Researcher: The target is an ATP-grasp domain-containing protein from Bacillaceae: MNTPTVGILVGGLIYSGIKTNRSDLEQISFYEEACIQYGLCPCFFRLKDIKLETDQINALVKGDKGKYELKVITIPKIIHNRGLFFRNESKIKIKNLQKTGVIIFNDRNRYGKWGVHEILMKNEELQPHLPETKRASSLNFIEMLEKHKQLIIKPSGGSLGGGVVMVEKKDSELWEVCYNQKRESFANDWPDIIRKKVLNKNYIIQERIQLAQYQGSPFDLRVSVQKNGLGEWQVTGVVGKVAKIGNYVTNVAKGGTCKTLTELLSDYSNLDFKEVYQSIEDFSIKAVTELNKYFPNLADVGLDIGLTTEGFPMFIECNCRDLRITFKKAQMHEVWKATYTTPISYARYLFDSKII

The starting design is an 88-residue minibinder: MTKSEKIVEAAMGDSDVGDLTYDTIISAARELLPAYQAAMASEEFDELAFDDDDDDDGYDPSSPLFAFRVLAQYSDLREELYEAVASN

Computed backbone of the complex, before any changes:
């Protein structure tokens, strides 16, 4: 009686740390425990380790002595992709692998902000949660300046807070741009930083919503939304990231402190935890359900959202390679572990329902 | 192929570049921080913007900004890289 193998497709740095237990963004022991619980065996590999011609991979598998060893095995029928791929050849290889009947959930983990916005806008129930967003153009920038006191200009395809600019109306004909902690006023003659971005269609211009703060600092929420052992979307966890004082970019508030939703709401006597949590859950499930129509293999998502001061969730971005570390940093150890267990339970579901 | 390109390719794990150890990748990536800071101070930083429908997603292993984007996926380096961005 053979225990099925589930594949965990990882990037090269994570892979290089597995044998020396140096994979802090991927907790290998949690994959092991989840796989034991669900009657599966994990293996770890890079995209380069797949040999389509022979239906084989050279994978890391835990050996008899409790250490990971290289072993040539048959390509797993169910793969969880935890990698990011930038090369066209890599995307083609993934598609070719899928053509052989292998199910790869999260086969694509990079999505542009504009593309996601367009998809979510198709659902009228999601629209109140979406800040007004336009593709960058001079006309759209002028229009958005007329409508809103504060704007964010950011790249659609960026991931590191690079190129993010805030614009604020200071007076009827005077605005201020903030970029890299610098501030510059402007009127009719746009600074170079503004002109270059609004002429680049790969940028978006977005309304800046006034979001709730914790002790004077903005925060956003990471919501882990995953398909479970019933093949259904669930919210596995909610955690806040509080920005450093003076930081204006909430969706890149990495290196700040991590807080539970309970802690974040403690300053808001007007907000009921259960009502806020329910509204986050309702939004999150609707959002990933809408995305799933366009990305059928999507199953493991990290949503970044903000809250208004009334506790209403506002969409920031979708991260399909969820790092999960924020749950650990907030001391939410059971939830942190659940973010690994849930996708493995979904892999079990796929074996039972899709694989003979 | 430069040292930087080899590090980026090894960190991605999808080409036949030779295997590097975890410590080698991390040590070399820390050496890239000054190049990233220089790129942040220039107009090259605006080149991080990509079309959502791009087939290549801005693949350029010789670019310090691309190298930063790939390497910032890892926590040992990520916090250092974000601090470098915040200090500029």
């Amino acid at each position: 009686m053979n225990t099925p193998t589930v594949g965990i497709l990882v990037g090269g740095l994570i892979y290089s740390g597995i044998k020396t237990n140096r994979s802090d963004l991927e907790q290998i022991s949690f994959y092991e425990e989840a796989c034991i619980q669900y009657g599966l065996c994990p293996c770890f590999f890079r995209l380069k380790d797949i040999k389509l011609e022979t239906d084989q991979i050279n994978a890391l598998v835990k050996g008899d002595k409790g250490k990971y060893e290289l072993k040539v095995i048959t390509i797993p029928k169910i793969i969880h992709n935890r990698g990011l791929f930038f090369r066209n050849e890599s995307k083609i290889k993934i598609k070719n692998l899928q053509k052989t009947g292998v199910i790869i959930f999260n086969d694509r983990n990079r999505y542009g902000k504009w593309g996601v916005h367009e998809i979510l806008m198709k659902n009228e129930e999601l629209q109140p949660h979406l800040p007004e967003t336009k593709r960058a153009s001079s006309l759209n920038f002028i229009e958005m300046l007329e409508k809103h006191k504060q704007l964010i200009i950011k790249p659609s395809g960026g991931s590191l807070g690079g190129g993010v600019v805030m614009v604020e109306k200071k007076d009827s004909e005077l605005w201020e741009v903030c970029y890299n902690q610098k501030r510059e006023s402007f009127a009719n003659d746009w600074p170079d930083i503004i002109r270059k971005k609004v002429l680049n269609k790969n940028y978006i211009i977005q309304e800046r919503i006034q979001l709730a703060q914790y002790q004077g600092s903005p925060f956003d929420l990471r919501v882990s939304v995953q398909k479970n052992g019933l093949g259904e979307w669930q919210v596995t966890g909610v955690v806040g990231k509080v920005a450093k004082i003076g930081n204006y970019v909430t969706n890149v508030a990495k290196g700040g402190t991590c807080k539970t939703l309970t802690e974040l709401l403690s300053d808001y006597s007007n907000l009921d935890f259960k009502e806020v949590y329910q509204s986050i859950e309702d939004f999150s499930i609707k959002a990933v359900t809408e995305l799933n129509k366009y990305f059928p293999n999507l199953a493991d998502v990290g949503l970044d959202i903000g809250l208004t001061t009334e506790g209403f969730p506002m969409f920031i971005e979708c991260n399909c390679r969820d790092l999960r570390i924020t749950f650990k940093k907030a001391q939410m150890h059971e939830v942190w572990k659940a973010t690994y267990t849930t996708p493995i339970s979904y892999a079990r579901y796929l074996f039972d329902s899709k694989i003979i | 192929m430069t040292k930087s390109e080899k590090i980026v390719e090894a960190a991605m794990g999808d080409s036949d570049v030779g295997d590097l150890t975890y410590d080698t990748i991390i040590s070399a990536a820390r050496e890239l921080l000054p190049a990233y800071q220089a790129a942040m101070a220039s107009e090259e930083f605006d080149e991080l913007a990509f079309d959502d429908d791009d087939d290549d997603d801005g693949y350029d292993p010789s670019s310090p900004l691309f190298a930063f984007r790939v390497l910032a996926q890892y926590s040992d380096l990520r916090e250092e890289l974000y601090e470098a961005v915040a200090s500029n």

What is the site like?

Modeller: It is broad and rich in positive charge. Binder carboxylates pair with target Arg46, Arg87, Arg110 and Arg135, while binder helices cover target Leu13, Phe86 and Leu160. All structures and outcomes here are computed predictions, not measurements.

Researcher: What do Ala10→Leu, Asp57→Tyr and Phe66→Tyr do?

Modeller: Predicted binding is greatly reduced, and the mutant cannot be placed reliably. Binder loop residue Asp57 originally pairs with target Arg110, while Ala10 grazes target Gly12 and Phe66 meets target Phe86. Lost charge or added bulk could be responsible.

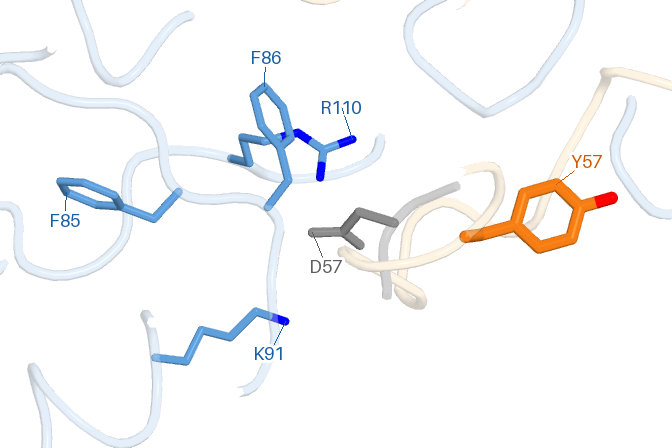
Asp57→Tyr near target Phe86 and Arg110, with the old side chain gray, the new orange and target residues blue. Each close-up shows one of several predicted models, with close polar atoms joined by dashes; the text counts only contacts that most of the models share.

Researcher: And Tyr22→Lys with Tyr59→Phe?

Modeller: Predicted affinity falls sharply, again without a dependable structure. In helix 2, Tyr22 lies against target Leu13 and Arg22, where lysine would plausibly meet repulsion. Binder Tyr59 also loses its hydroxyl near target Arg87.

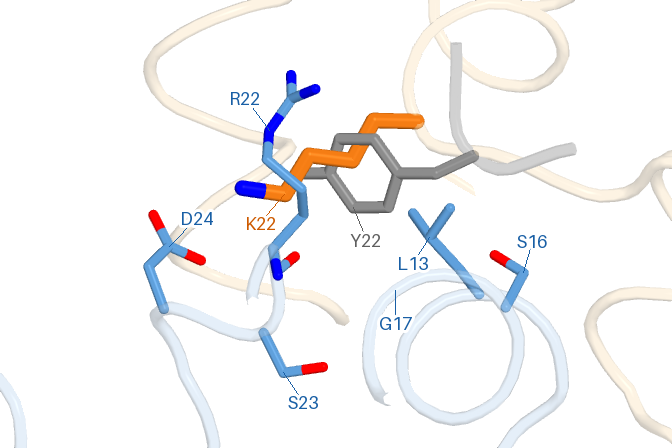
Tyr22→Lys overlaid on the earlier pose, near target Leu13 and Arg22.

Researcher: What about Glu9→Asp and Ala86→Glu?

Modeller: Predicted binding is essentially unchanged, so the starting design stays. The shorter acid in helix 1 keeps its salt bridge to target Arg87, and binder Glu86 only brushes target Lys244 and Lys254.

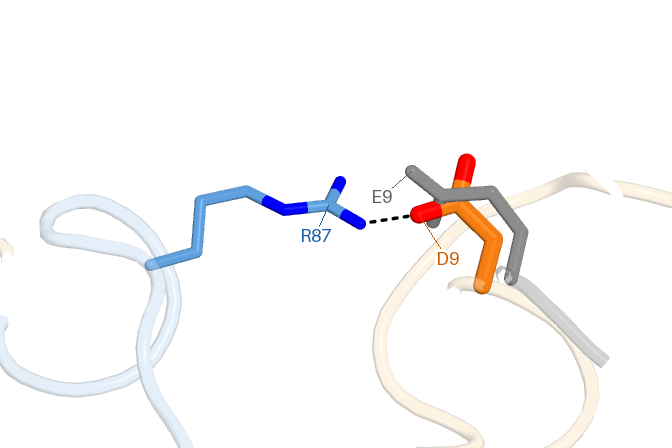
Glu9→Asp beside target Arg87.

Researcher: Met12→Glu and Ile25→Met?

Modeller: Predicted binding is improved, and this becomes the working design. In helix 1, Met12 made a backbone hydrogen bond to target Gly12. With the pose shifted, Glu12 forms a salt bridge with target Arg87 and hydrogen-bonds to Ser90 and the backbone of Phe86 and Arg87. Binder Met25 still rests on target Leu13, so the glutamate looks the likelier contributor, though it is not isolated.

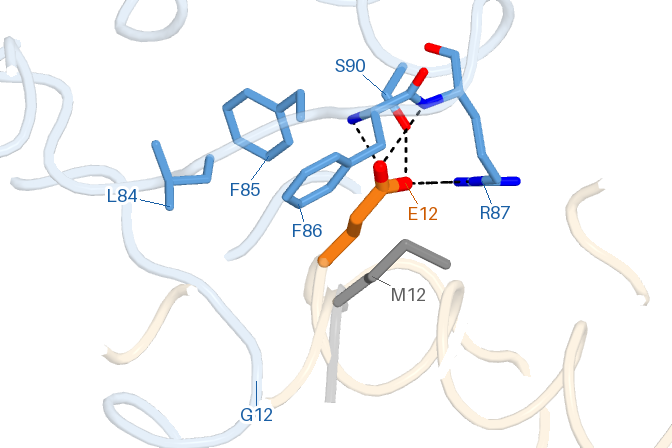
Met12→Glu among target Phe86, Arg87 and Ser90.

Researcher: How do Phe45→Leu and Arg78→Leu fare?

Modeller: They are predicted to stabilize the complex, and both are kept. Loop residue 45 retains contact with target Gly163 but leaves Gly162. In helix 4, residue 78 moves from target Leu160 to Leu25, and its neighbor Leu77 gains target Leu323. A nonpolar side chain may suit these leucines better.

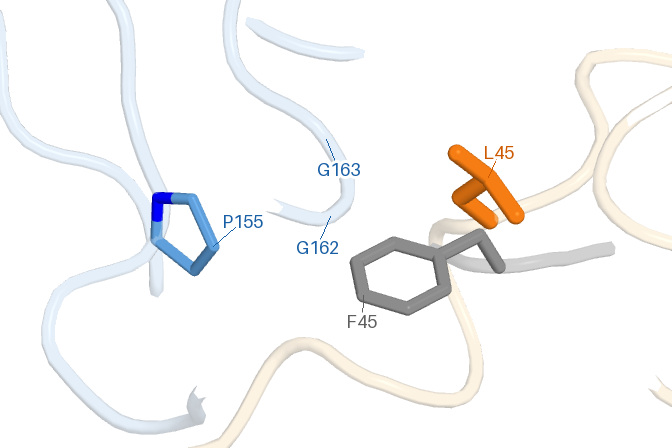
Phe45→Leu near target Gly162 and Gly163.

Researcher: Ser15→Glu, Thr21→Lys and Asp53→Leu?

Modeller: By the model, this mutant is far less likely to bind, and its placement is uncertain. Ser15 and Thr21 had only glancing contacts, but loop residue Asp53 paired with target Arg108 and hydrogen-bonded to the backbone of Gly112 and Gly115. A leucine side chain can do neither.

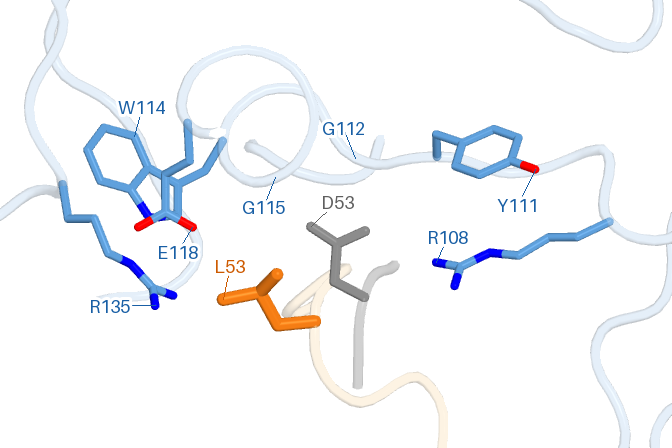
Asp53→Leu near target Arg108, Gly112 and Gly115.

Researcher: What of Asp14→Glu, Glu43→Lys and Phe68→Arg?

Modeller: They are predicted to be very harmful. The pose shifts, and loop residue 14 keeps its salt bridge to target Lys93 but loses Arg87. Residue 43 leaves target Tyr179, and residue 68, in helix 3, leaves target Leu160. Any of these losses could matter.

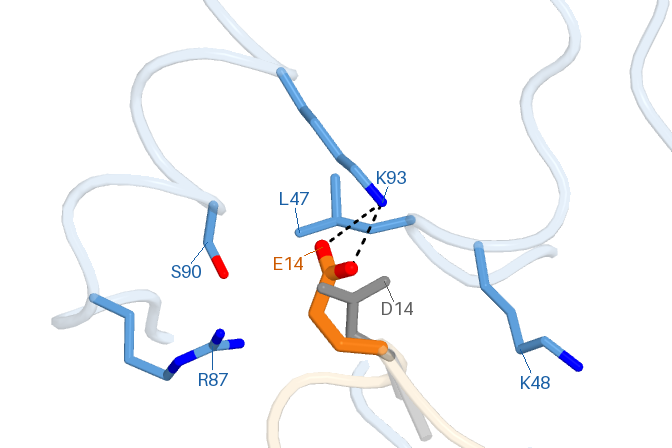
Asp14→Glu near target Leu47, Arg87 and Lys93.

Researcher: Glu9→Tyr, Asp14→Trp and Val70→Phe?

Modeller: Predicted affinity drops steeply. All three aromatics touch the target, Phe70 still at target Phe86, but the replaced acids' salt bridges to target Arg87 and Lys93 vanish, as does binder Glu12's to Arg87. Bulk seems a poor substitute for charge here.

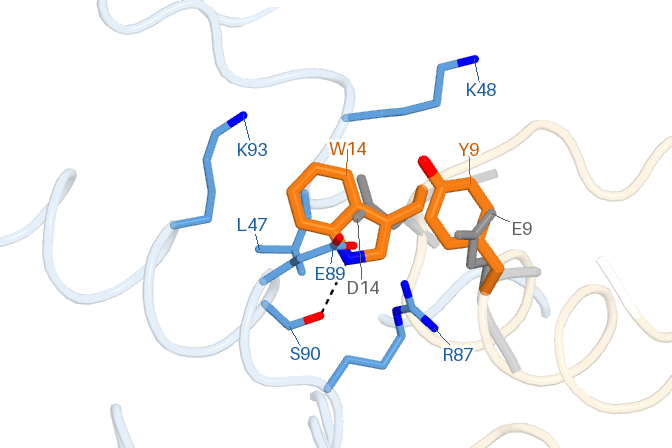
Asp14→Trp and Glu9→Tyr near target Arg87 and Lys93.

Researcher: And Phe50→Glu, Asp57→Glu and Tyr74→Met?

Modeller: These loop changes reduce predicted binding. Glu50 pairs with target Arg110, but the backbone bond to target Gly157 goes, and binder Asp51 and Asp52 lose salt bridges, perhaps through competition among the acids. Glu57 skims target Asn88, while residue 74 trades target Leu13 and Leu25 for Leu84, Phe86 and Arg321.

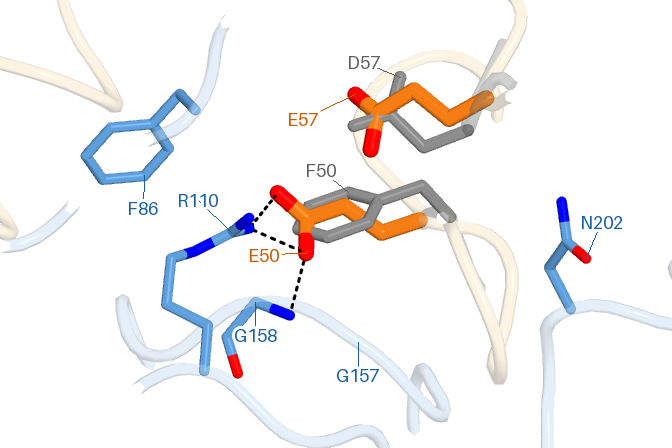
Phe50→Glu and Asp57→Glu near target Arg110 and Gly157.

Researcher: Ile7→Leu, Glu12→Asp and Tyr82→Gln?

Modeller: They are predicted to destabilize the complex strongly. Asp12 keeps the hydrogen bonds but lacks the salt bridge to target Arg87, possibly for want of reach. In helix 4, residue 82 comes away from target Ala253 and Lys254. Residue 7 stays outside the interface.

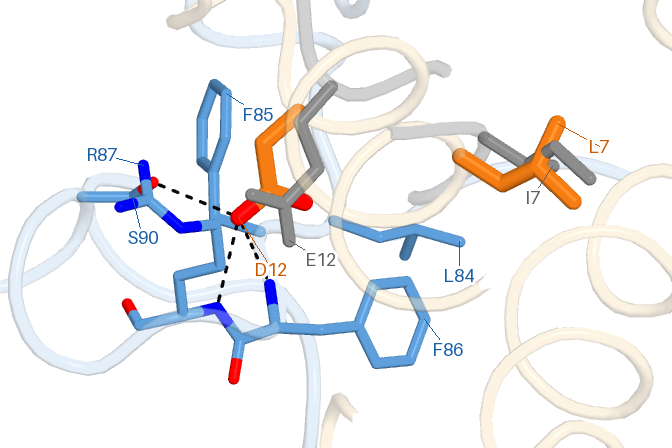
Glu12→Asp and Ile7→Leu with target Phe85, Arg87 and Ser90.

Researcher: What about Ala49→Val, Gly58→Asp and Tyr74→Asp?

Modeller: Predicted affinity rises, and all three join the working design. Residue 74 leaves target Leu13 and Leu25 for Leu84 and a salt bridge with Arg321, which the earlier methionine could not form. That may explain the gain, since Val49 keeps alanine's partners, target Pro155 and Tyr203, and Asp58 makes no lasting contact.

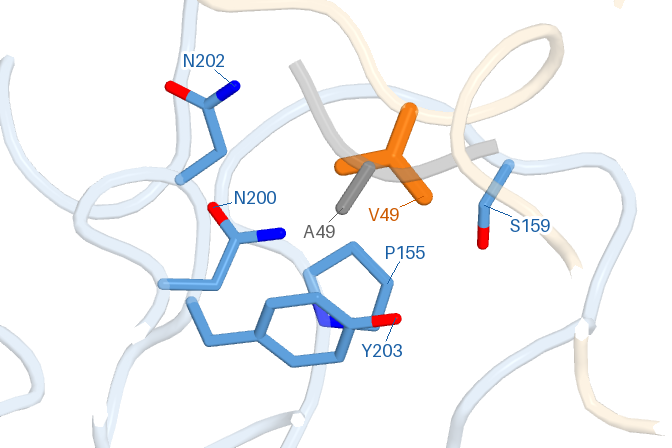
Ala49→Val beside target Pro155 and Tyr203.

Researcher: Gln37→Glu and Leu45→Tyr?

Modeller: The pair is predicted to be harmless but no better, and is not kept. Residue 37, in helix 2, remains unengaged. Tyr45 covers target Gly162, as leucine now does, plus Gly163, suggesting this position tolerates a ring.

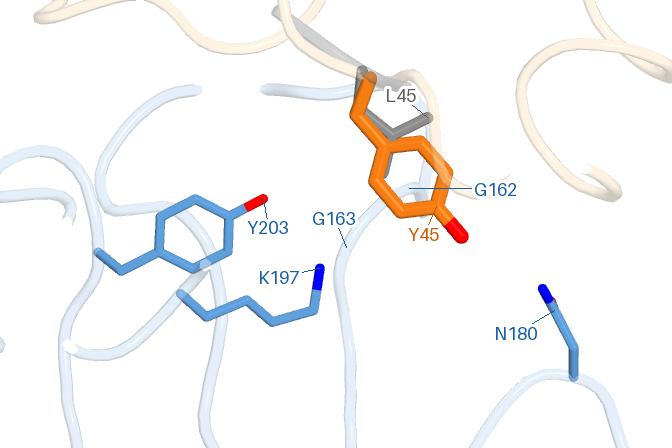
Leu45→Tyr near target Gly162 and Gly163.

Researcher: How about Asp52→Met and Phe68→Leu?

Modeller: Predicted binding is reduced. Met52 still lies against target Arg110 but loses the salt bridge, along with a hydrogen bond to target Gly158's backbone. Leu68, like arginine earlier, loses contact with target Leu160.

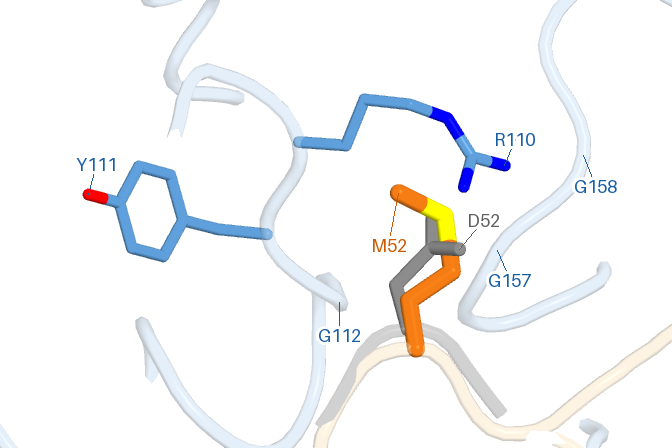
Asp52→Met near target Arg110 and Gly158.

Researcher: Ala10→Ser with Tyr82→Gln?

Modeller: The model makes binding much less likely. In helix 1, Ser10 gains backbone bonds to target Gly12 and Leu13, but the pose shifts and binder Val8 and Asp14 lose packing against target Arg87. Residue 82 loses its faint contact with target Lys254.

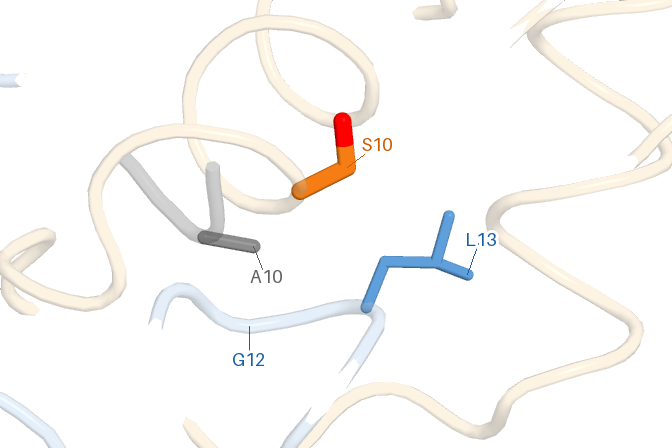
Ala10→Ser near target Gly12 and Leu13, with the old binder overlaid on the new pose.

Researcher: And Ala10→Ser with Glu43→Gly?

Modeller: Predicted affinity falls. Ser10 only grazes target Gly12, as alanine does. The likelier cause is losing loop residue Glu43, which lay against target Tyr179 and Ile193, hydrogen-bonded to Asn180 and paired with Lys197.

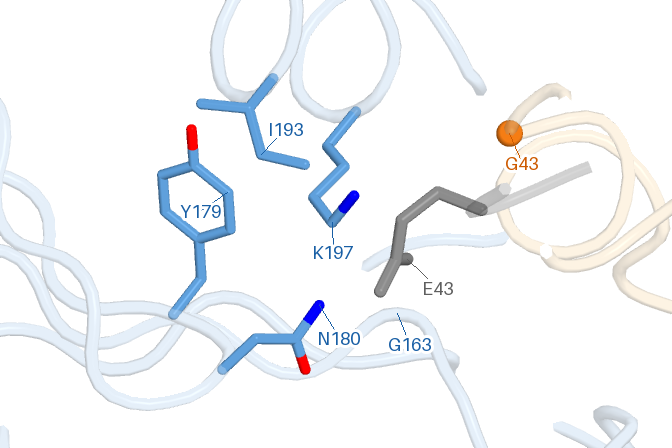
Glu43→Gly near target Tyr179, Asn180 and Lys197.

Researcher: Ala10→Ser, Gln73→Ser and Tyr82→Gln?

Modeller: Predicted binding is greatly reduced. The shorter Ser73, in a loop, keeps target Phe86 but loses Leu84 and the hydrogen bond to Arg321. Residues 10 and 82 keep their marginal contacts. Every mutant carrying Gln82 fares much worse, though that change never comes alone and its contacts do not readily explain the pattern.

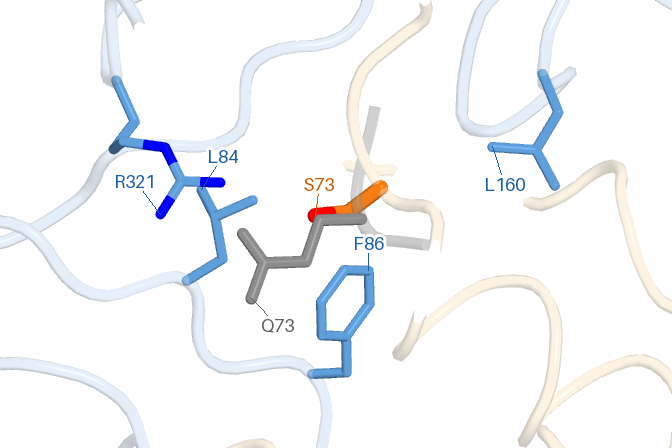
Gln73→Ser near target Leu84, Phe86 and Arg321.

Researcher: Which design is best overall?

Modeller: The one carrying Met12→Glu, Ile25→Met, Phe45→Leu, Arg78→Leu, Ala49→Val, Gly58→Asp and Tyr74→Asp. Its interface is modelled confidently, and its predicted binding is far better than at the start: MTKSEKIVEAAEGDSDVGDLTYDTMISAARELLPAYQAAMASEELDELVFDDDDDDDDYDPSSPLFAFRVLAQDSDLLEELYEAVASN

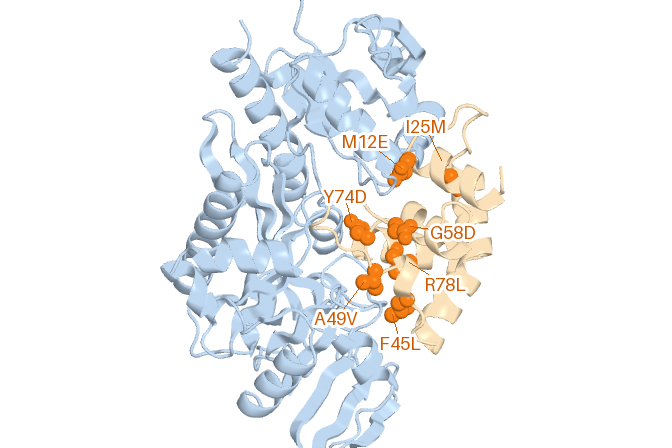
The final complex, with the target pale blue, the binder pale orange and changed side chains as orange spheres.

Researcher: So what does this target want from a binder?

Modeller: The predictions favor well-placed acids: binder Glu12 and Asp14 at target Arg87, Glu43 at Lys197, Asp52 at Arg110, Asp53 at Arg108 and Asp74 at Arg321. They also favor aromatic binder residues, Tyr22 against target Leu13 and Phe68 against Leu160, along with leucine at binder position 78 and keeping Gln73 and Tyr82. Because changes came in groups, these assignments are inferences. The predictions argue against swapping engaged acids for hydrophobic residues, putting positive charges at this basic surface, or assuming aspartate and glutamate are interchangeable: that exchange looks tolerable at binder position 9, but risky at 12 and 14.